# Fitting a nanobody to a cytochrome c domain

An isoleucine sits in a loop on the target, a cytochrome c domain-containing protein, with a tyrosine and a phenylalanine close by. This hydrophobic patch and the neighboring helices formed the site for a nanobody, which was mutated in successive trials, each built on and compared with the best design so far, called the baseline. All structures and outcomes here were computed, so treat them as plausible predictions that no experiment has checked.

Target sequence: MKTITKYLCVFLFILFTSNEILAQESTWKAPESANDLKNPFSGNTLAANKGKMIFRQTCVLCHGMKGDGTGGGGVSLNPKPANFLSKRVKDESDGALFWKMSQGNPPMASYKDIFSEDQRWQLVTYIRVLENQQ

Starting nanobody: QVQLVESGGGLVQAGDSLRLSCAASGRTFSINVMGWFRQAPGKERERVASILVEVGSADYADSVKGRFTISRDNAKRTLYLQMNTLKPEDTAVYYCAAFVSTGRLYWGQGTQVTVSS

Modelled complex:
């Protein structure tokens, strides 16, 4: 009886941790050509601060204050808002992120009309700041 | 659910000023960004100016910097574009646009601005 109980506890612990690993993610991919788009503001603190202002006005509702995809406006969305802090998003190029916010993919809007090219790069630059906060 | 109505367009001479207005109406909603766009005959629509509504931060196309000023009266829910030192190249239909908290982008019907030399 004790040996079986030990294996059941270990098995349940493994299943519990596996469920957390299987969190839903978006399948949205930018084309390979987006990787050729270069961020003119990479590492620029002033640009990141401008991006922060835009992010808080337009992105936070869905992506959350931390950019982790937990914003209250995203609770009912499918696919769920991206977690910018995830390895998947960290591994995407600045050009891919720029392309995605420019193109949009419902429920995420296209921003190419309302934000200038510089403003969209400033947003990308701020997303990288969020990723580097520890 | 958002209605945008532009006014203040007209025929003026080069060097003159005009002030465009955009009245926003509708049920309760949060407008996050507003902007002015223009389209000349045979050309693509271009962004002229935009403003982050809550903080008031404005952004301008290079062709209008120093001549045009975007502003908003929160109490009246009205967006303005002050256009100074108008040039024939500024001739276009000017559109108001609003990006709202639901992720939708709404457009007005446009107002004609014609600048003669």
């Amino acid at each position: 009886m004790k040996t079986i109980t030990k294996y059941l506890c270990v098995f349940l612990f493994i299943l519990f941790t596996s469920n957390e690993i299987l969190a839903q993610e978006s399948t949205w991919k930018a084309p390979e050509s987006a990787n050729d788009l270069k961020n003119p503001f990479s590492g620029n603190t002033l640009a990141a601060n401008k991006g922060k202002m835009i992010f808080r006005q337009t992105c936070v509702l869905c992506h959350g204050m931390k950019g982790d995809g937990t914003g209250g406006g995203g609770v009912s969305l499918n696919p769920k808002p991206a977690n910018f802090l995830s390895k998947r998003v960290k591994d995407e190029s600045d050009g891919a992120l720029f392309w995605k916010m420019s193109q949009g993919n419902p429920p995420m809007a296209s921003y190419k009309d309302i934000f200038s090219e510089d403003q969209r790069w400033q947003l990308v630059t701020y997303i990288r700041v969020l990723e580097n906060q520890q | 659910q958002v209605q945008l109505v532009e006014s203040g367009g007209g025929l003026v001479q080069a060097g003159d000023s005009l002030r465009l207005s955009c009245a926003a109406s509708g049920r309760t909603f949060s407008i996050n960004v507003m902007g002015w766009f223009r389209q000349a005959p045979g050309k693509e629509r271009e962004r002229v100016a935009s403003i982050l509504v809550e903080v008031g931060s404005a952004d301008y196309a290079d062709s209008v910097k120093g001549r045009f000023t975007i502003s908003r009266d929160n109490a009246k829910r009205t967006l303005y574009l002050q256009m100074n030192t108008l040039k024939p190249e500024d001739t276009a239909v000017y559109y108001c646009a609003a990006f709202v908290s639901t992720g939708r982008l709404y457009w007005g019907q446009g107002t004609q601005v014609t600048v003669s030399s």

Numbering runs sequentially along each chain, rather than by an antibody scheme. At the start, the binder's Val33, Phe37 and Phe99 met that isoleucine, the target's Ile114, while its CDR2 loop lay against helical residues.

## 1. L52I

With L52I, the modelled interface deteriorated. The binder's Leu52, in CDR2, had rested against the target's helical Met53 and Ile54, and the variant could not be placed reliably. Isoleucine is similarly greasy but branches nearer the backbone, so shape may matter here.

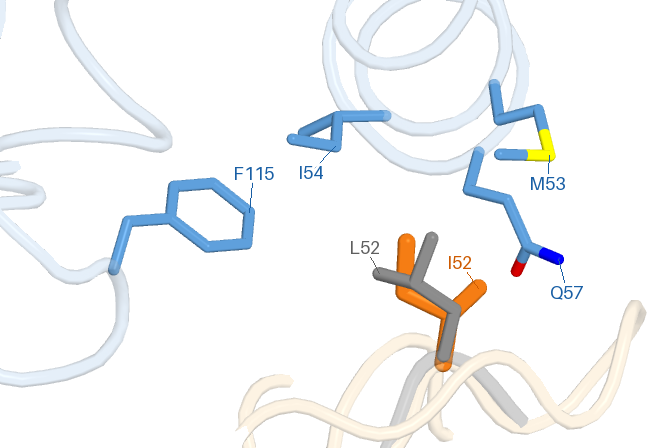
L52I overlaid on the earlier pose near target Met53, Ile54, Gln57 and Phe115, with the old side chain gray, the new one orange and target residues blue. Each close-up shows one of several predicted models, with close polar atoms joined by dashes; the discussion ignores those that don't recur across predictions.

## 2. V55R+D59T

V55R+D59T, both in CDR2, reduced predicted binding. The binder's Val55 had grazed the target's Gln57, and Asp59 had leaned on Gln119. The pair added bulk and positive charge, but with no dependable pose, neither mutation could be singled out.

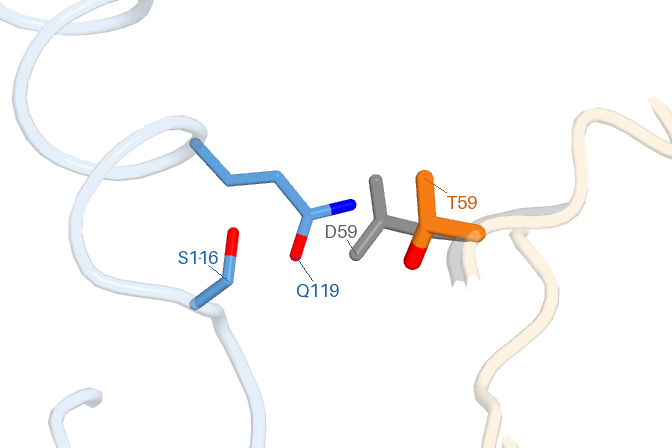
D59T overlaid on the earlier pose near target Ser116 and Gln119.

## 3. L52F+D59P

L52F+D59P was predicted to destabilize the complex, and its pose was uncertain. A phenyl ring may have crowded the target's Met53 and Ile54, or proline may have strained the binder's backbone opposite Gln119.

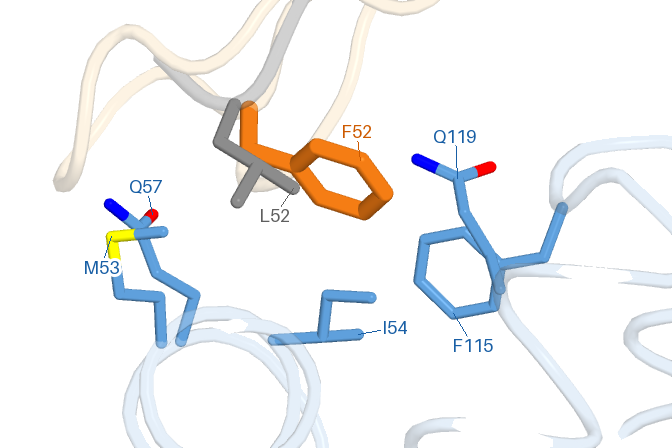
L52F overlaid on the earlier pose near target Met53, Ile54, Gln57, Phe115 and Gln119.

## 4. L52N

Computed binding went down with L52N, which gave no trustworthy placement. Asparagine resembles leucine in outline, but its polar amide is probably a poor partner for the target's Met53 and Ile54. Together with L52I, this suggested that both shape and hydrophobicity count.

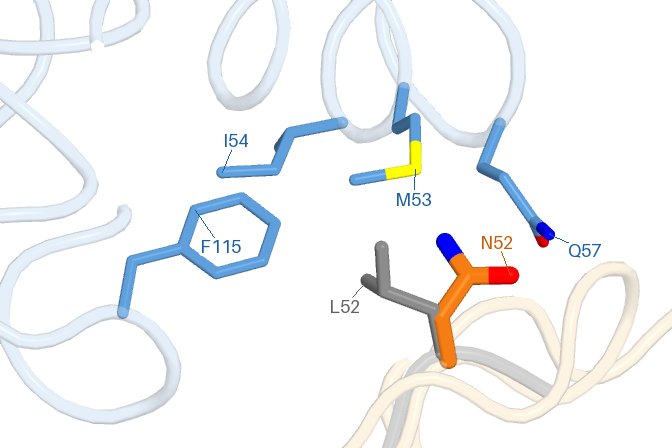
L52N overlaid on the earlier pose near target Met53, Ile54, Gln57 and Phe115.

## 5. V33S

V33S made the modelled interface deteriorate. The binder's Val33, in CDR1, had nestled against the target's Ile114 and Phe115. The variant's position was unresolved, but a small, polar serine would plausibly cover those hydrophobic side chains less well.

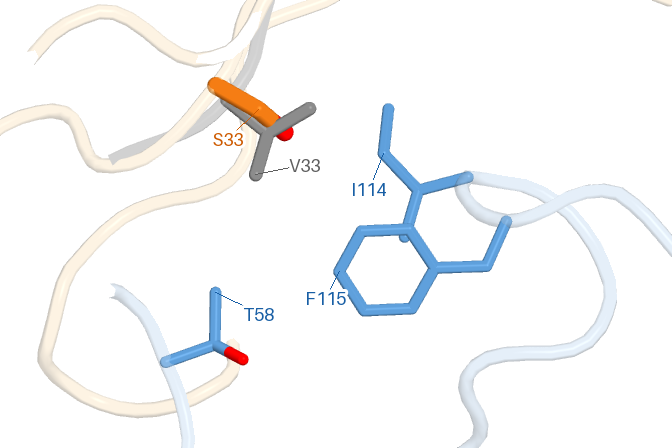
V33S overlaid on the earlier pose near target Thr58, Ile114 and Phe115.

## 6. F99M

F99M greatly improved predicted binding. In CDR3, the binder's Phe99 had touched the target's Ala109, Tyr111 and Ile114. Methionine kept Tyr111, gave up the others and reached the helical Thr58, while the binder's Arg47 and Leu105 picked up Ile114. A slender, flexible chain may have let the surfaces settle together better than a rigid ring did. This became the baseline.

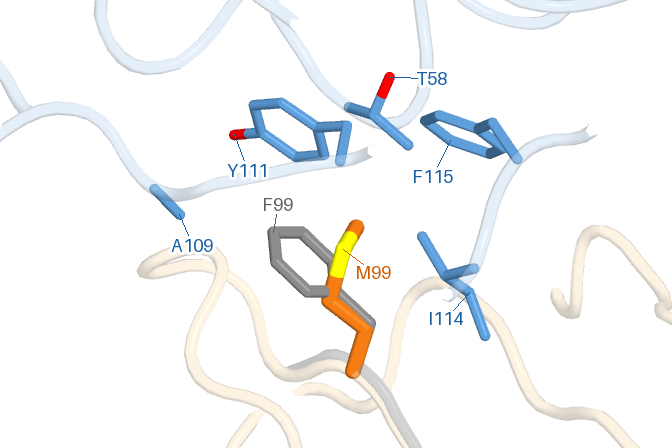
F99M among target Thr58, Ala109, Tyr111, Ile114 and Phe115.

## 7. V33L+D59R

V33L+D59R sent computed binding sharply down and left the docking uncertain. Leucine may have been too large against the target's Ile114 and Phe115, while arginine reversed the charge facing Gln119. Their effects could not be separated.

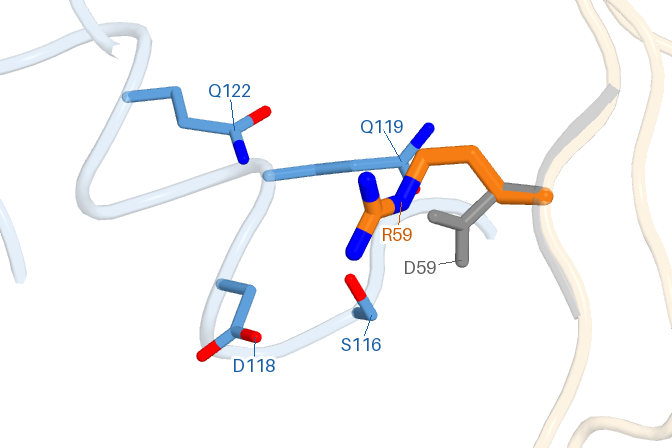
D59R overlaid on the earlier pose near target Ser116, Asp118, Gln119 and Gln122.

## 8. M99L

M99L reduced predicted binding. Like methionine, leucine touched the target's Thr58 and Tyr111, and it added Ile114, so the contacts did not explain the decline. Its branched shape may have fitted less comfortably.

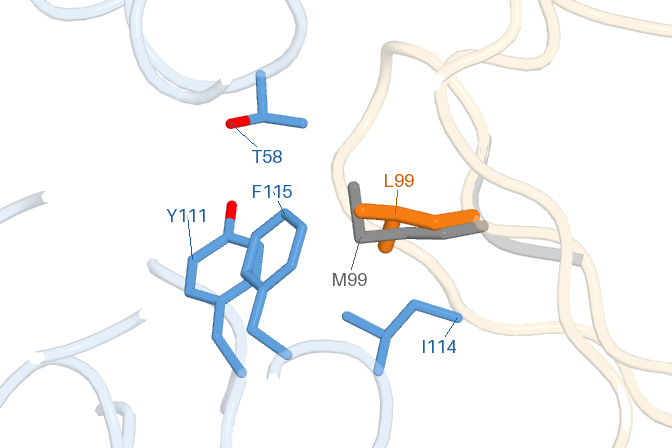
M99L among target Thr58, Tyr111, Ile114 and Phe115.

## 9. L105Y

L105Y was predicted to destabilize the complex severely. Tyrosine preserved this CDR3 position's contact with the target's Ile114 and added a hydrogen bond to the backbone of Ser110. Those contacts give no reason for the loss, though the larger ring may have been hard to accommodate.

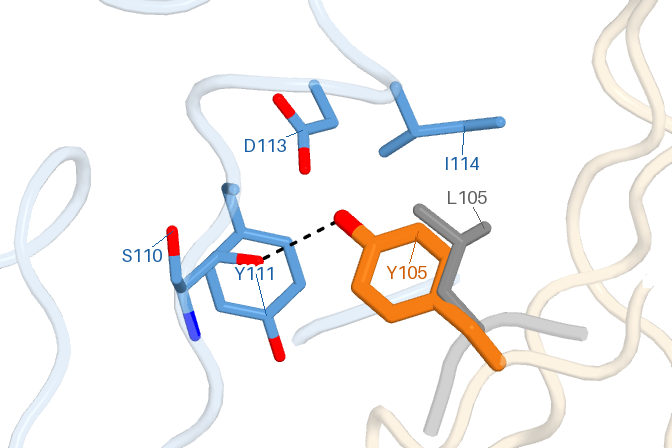
L105Y beside target Ser110, Tyr111, Asp113 and Ile114.

## 10. S101R+T102L

With S101R+T102L, the modelled interface improved. In CDR3, the binder's Ser101 and Thr102 had only brushed the target's Leu61 and Ala109, respectively. Arg101 now lay against Leu61, while Leu102 reached Leu77 and Pro107 and formed a backbone-to-backbone hydrogen bond with Ala109. The backbone of the binder's Gly103 also bonded to Tyr111.

Longer side chains probably helped anchor the loop, although neither mutation was tested alone. Both joined the baseline.

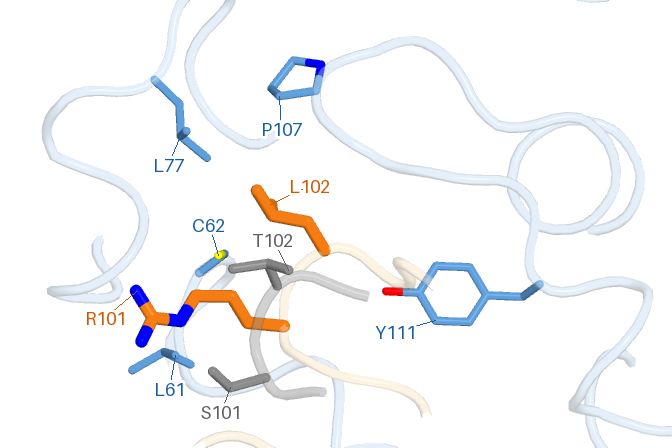
S101R+T102L near target Leu61, Cys62, Leu77, Pro107 and Tyr111.

## 11. L102P

Predicted binding was greatly reduced by L102P. Proline lost leucine's contacts with the target's Leu77, Pro107 and Ala109, and its backbone bonded to Tyr111 in place of Gly103's. The binder's Arg101 gained a hydrogen bond to the backbone of Gln57, but Val55 left Gln57 and Met99 left Thr58. Proline restricts the backbone and lacks an amide hydrogen, so it may have reshaped the loop.

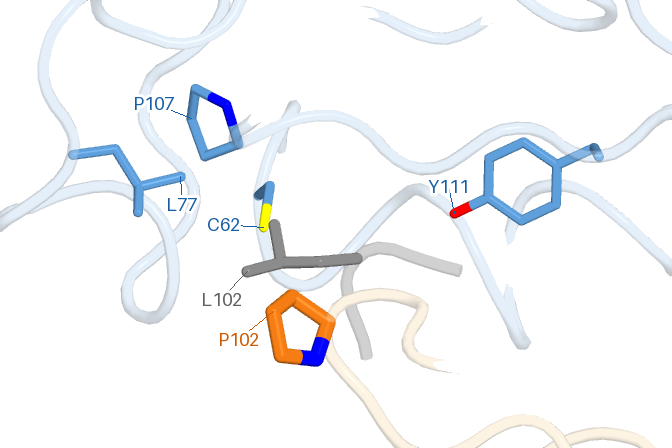
L102P near target Cys62, Leu77, Pro107 and Tyr111.

## 12. S50T

Computed binding went up with S50T. The binder's Ser50, in CDR2, had skimmed the target's Ile114 and Gln119, whereas threonine sat firmly against Ile114. Its extra methyl group probably filled a small gap, outweighing the loss of Arg47's contact with Ile114 and Leu102's with Leu77. Thr50 was carried forward.

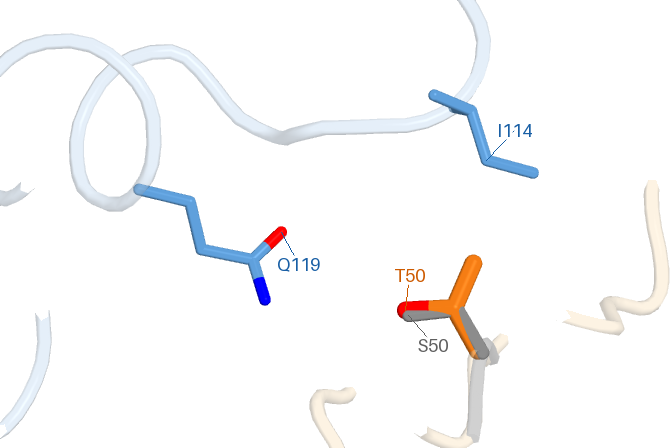
S50T beside target Ile114 and Gln119.

## 13. L52R+G103N

L52R+G103N made the modelled interface deteriorate badly, with no credible pose. Arginine brought charge to a position facing the target's Met53, Ile54 and Gln57. Asparagine replaced the flexible glycine whose backbone had bonded to Tyr111. Either could have been responsible.

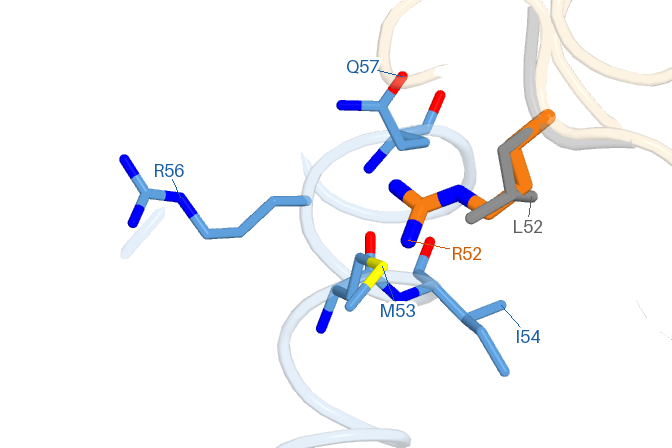
L52R overlaid on the earlier pose near target Met53, Ile54, Arg56 and Gln57.

## 14. N32A

N32A was predicted to destabilize the complex. In CDR1, both the baseline's asparagine and the new alanine made only glancing contact with the target's Gln57 and Thr58.

The differences lay elsewhere. The binder's Glu54 gained contact with Gln57, Arg101 traded Leu61 for a hydrogen bond to Gln57's backbone, and Leu102 moved to Leu61 from Pro107 and Ala109. Asn32 may therefore help position CDR3 indirectly.

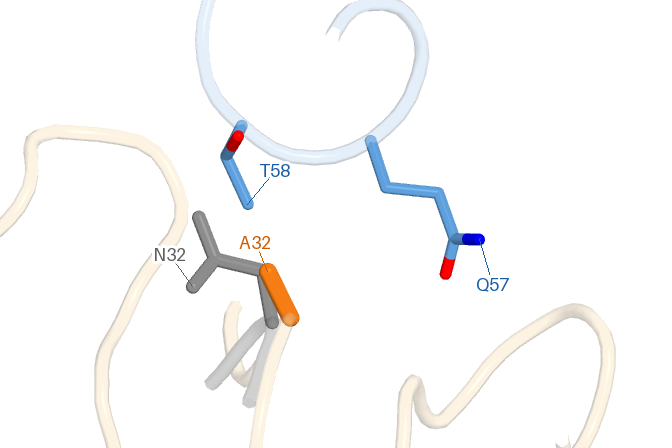
N32A beside target Gln57 and Thr58.

## 15. N32T+L102N

For N32T+L102N, computed binding went down. Thr32 stayed marginal to the target's Gln57 and Thr58, while Asn102 lost Pro107 and the backbone bond to Ala109. The binder's Gly103 also lost its bond to Tyr111, though Glu54 gained contact with Gln57. A polar residue at 102 may have loosened CDR3, but N32T could have contributed too.

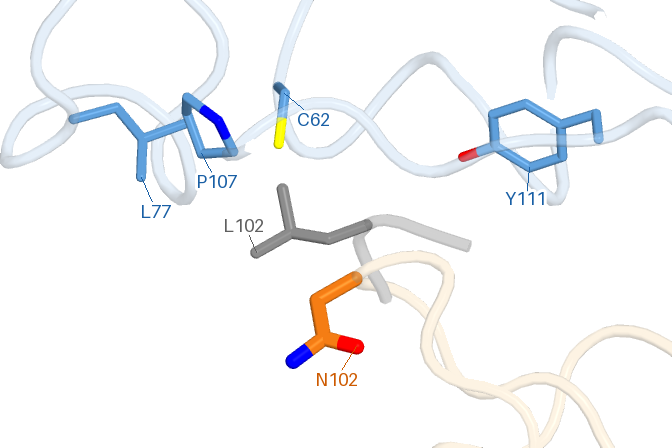
L102N near target Cys62, Leu77, Pro107 and Tyr111.

## 16. M99L

On the updated baseline, M99L greatly reduced predicted binding. Methionine by now spanned the target's Thr58, Tyr111 and Ile114, and leucine missed Thr58. The binder's Leu102 lost Pro107 and its bond to Ala109, and Val55 left Gln57, although Asn32 and Glu54 gained contacts with Gln57. Leucine had also fared worse in trial 8 while touching Thr58, so methionine's flexibility seems a likelier explanation than that contact alone.

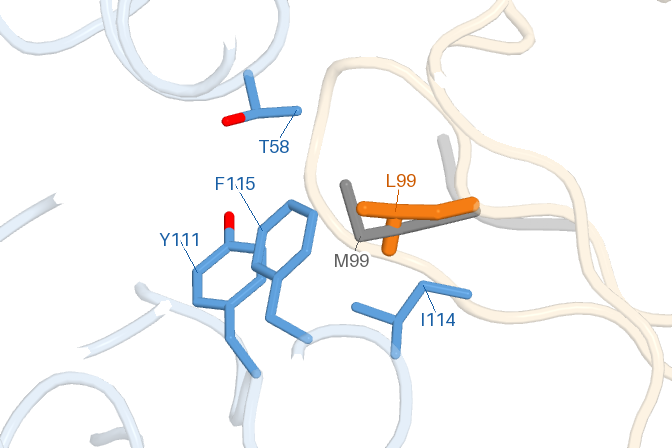
M99L on the updated baseline, among target Thr58, Tyr111, Ile114 and Phe115.

## What this target wants

The best design combined S50T+F99M+S101R+T102L. Its predicted binding was far better than the starting nanobody's, and its interface was modelled with confidence.

Final nanobody: QVQLVESGGGLVQAGDSLRLSCAASGRTFSINVMGWFRQAPGKERERVATILVEVGSADYADSVKGRFTISRDNAKRTLYLQMNTLKPEDTAVYYCAAMVRLGRLYWGQGTQVTVSS

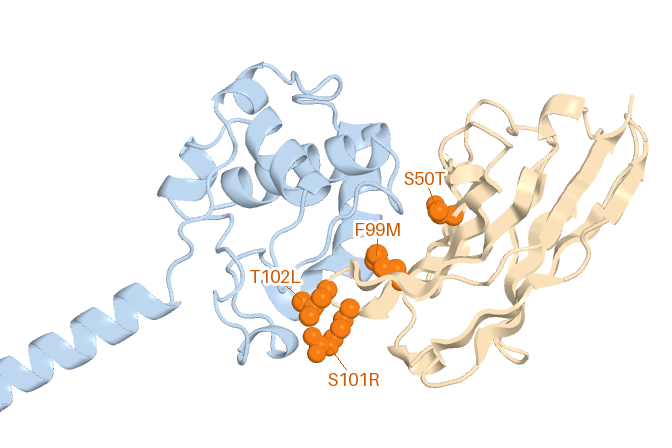
The final complex, with the target pale blue, the binder pale orange and side chains that differ from the start as orange spheres.

The predictions favor close-fitting, mostly nonpolar cover for the target's Ile114, supplied by the binder's Val33, Phe37, Thr50, Met99 and Leu105. At 99 they prefer flexible methionine to phenylalanine or leucine, bridging the target's Thr58 and the Tyr111 loop. Along the helices, they favor keeping the binder's Leu52 against Met53 and Ile54, with Val55 beside Gln57. The binder's Asp59 stayed against Gln119, though it was never changed alone.

In CDR3, the predictions favor the long Arg101 and hydrophobic Leu102 as a pair, reaching the target's Leu61 and Pro107, with the backbones of Leu102 and Gly103 bonded to Ala109 and Tyr111. They argue against isoleucine or asparagine at binder position 52, serine at 33, alanine at 32, proline at 102 and tyrosine at 105, even where the swap brings a new hydrogen bond.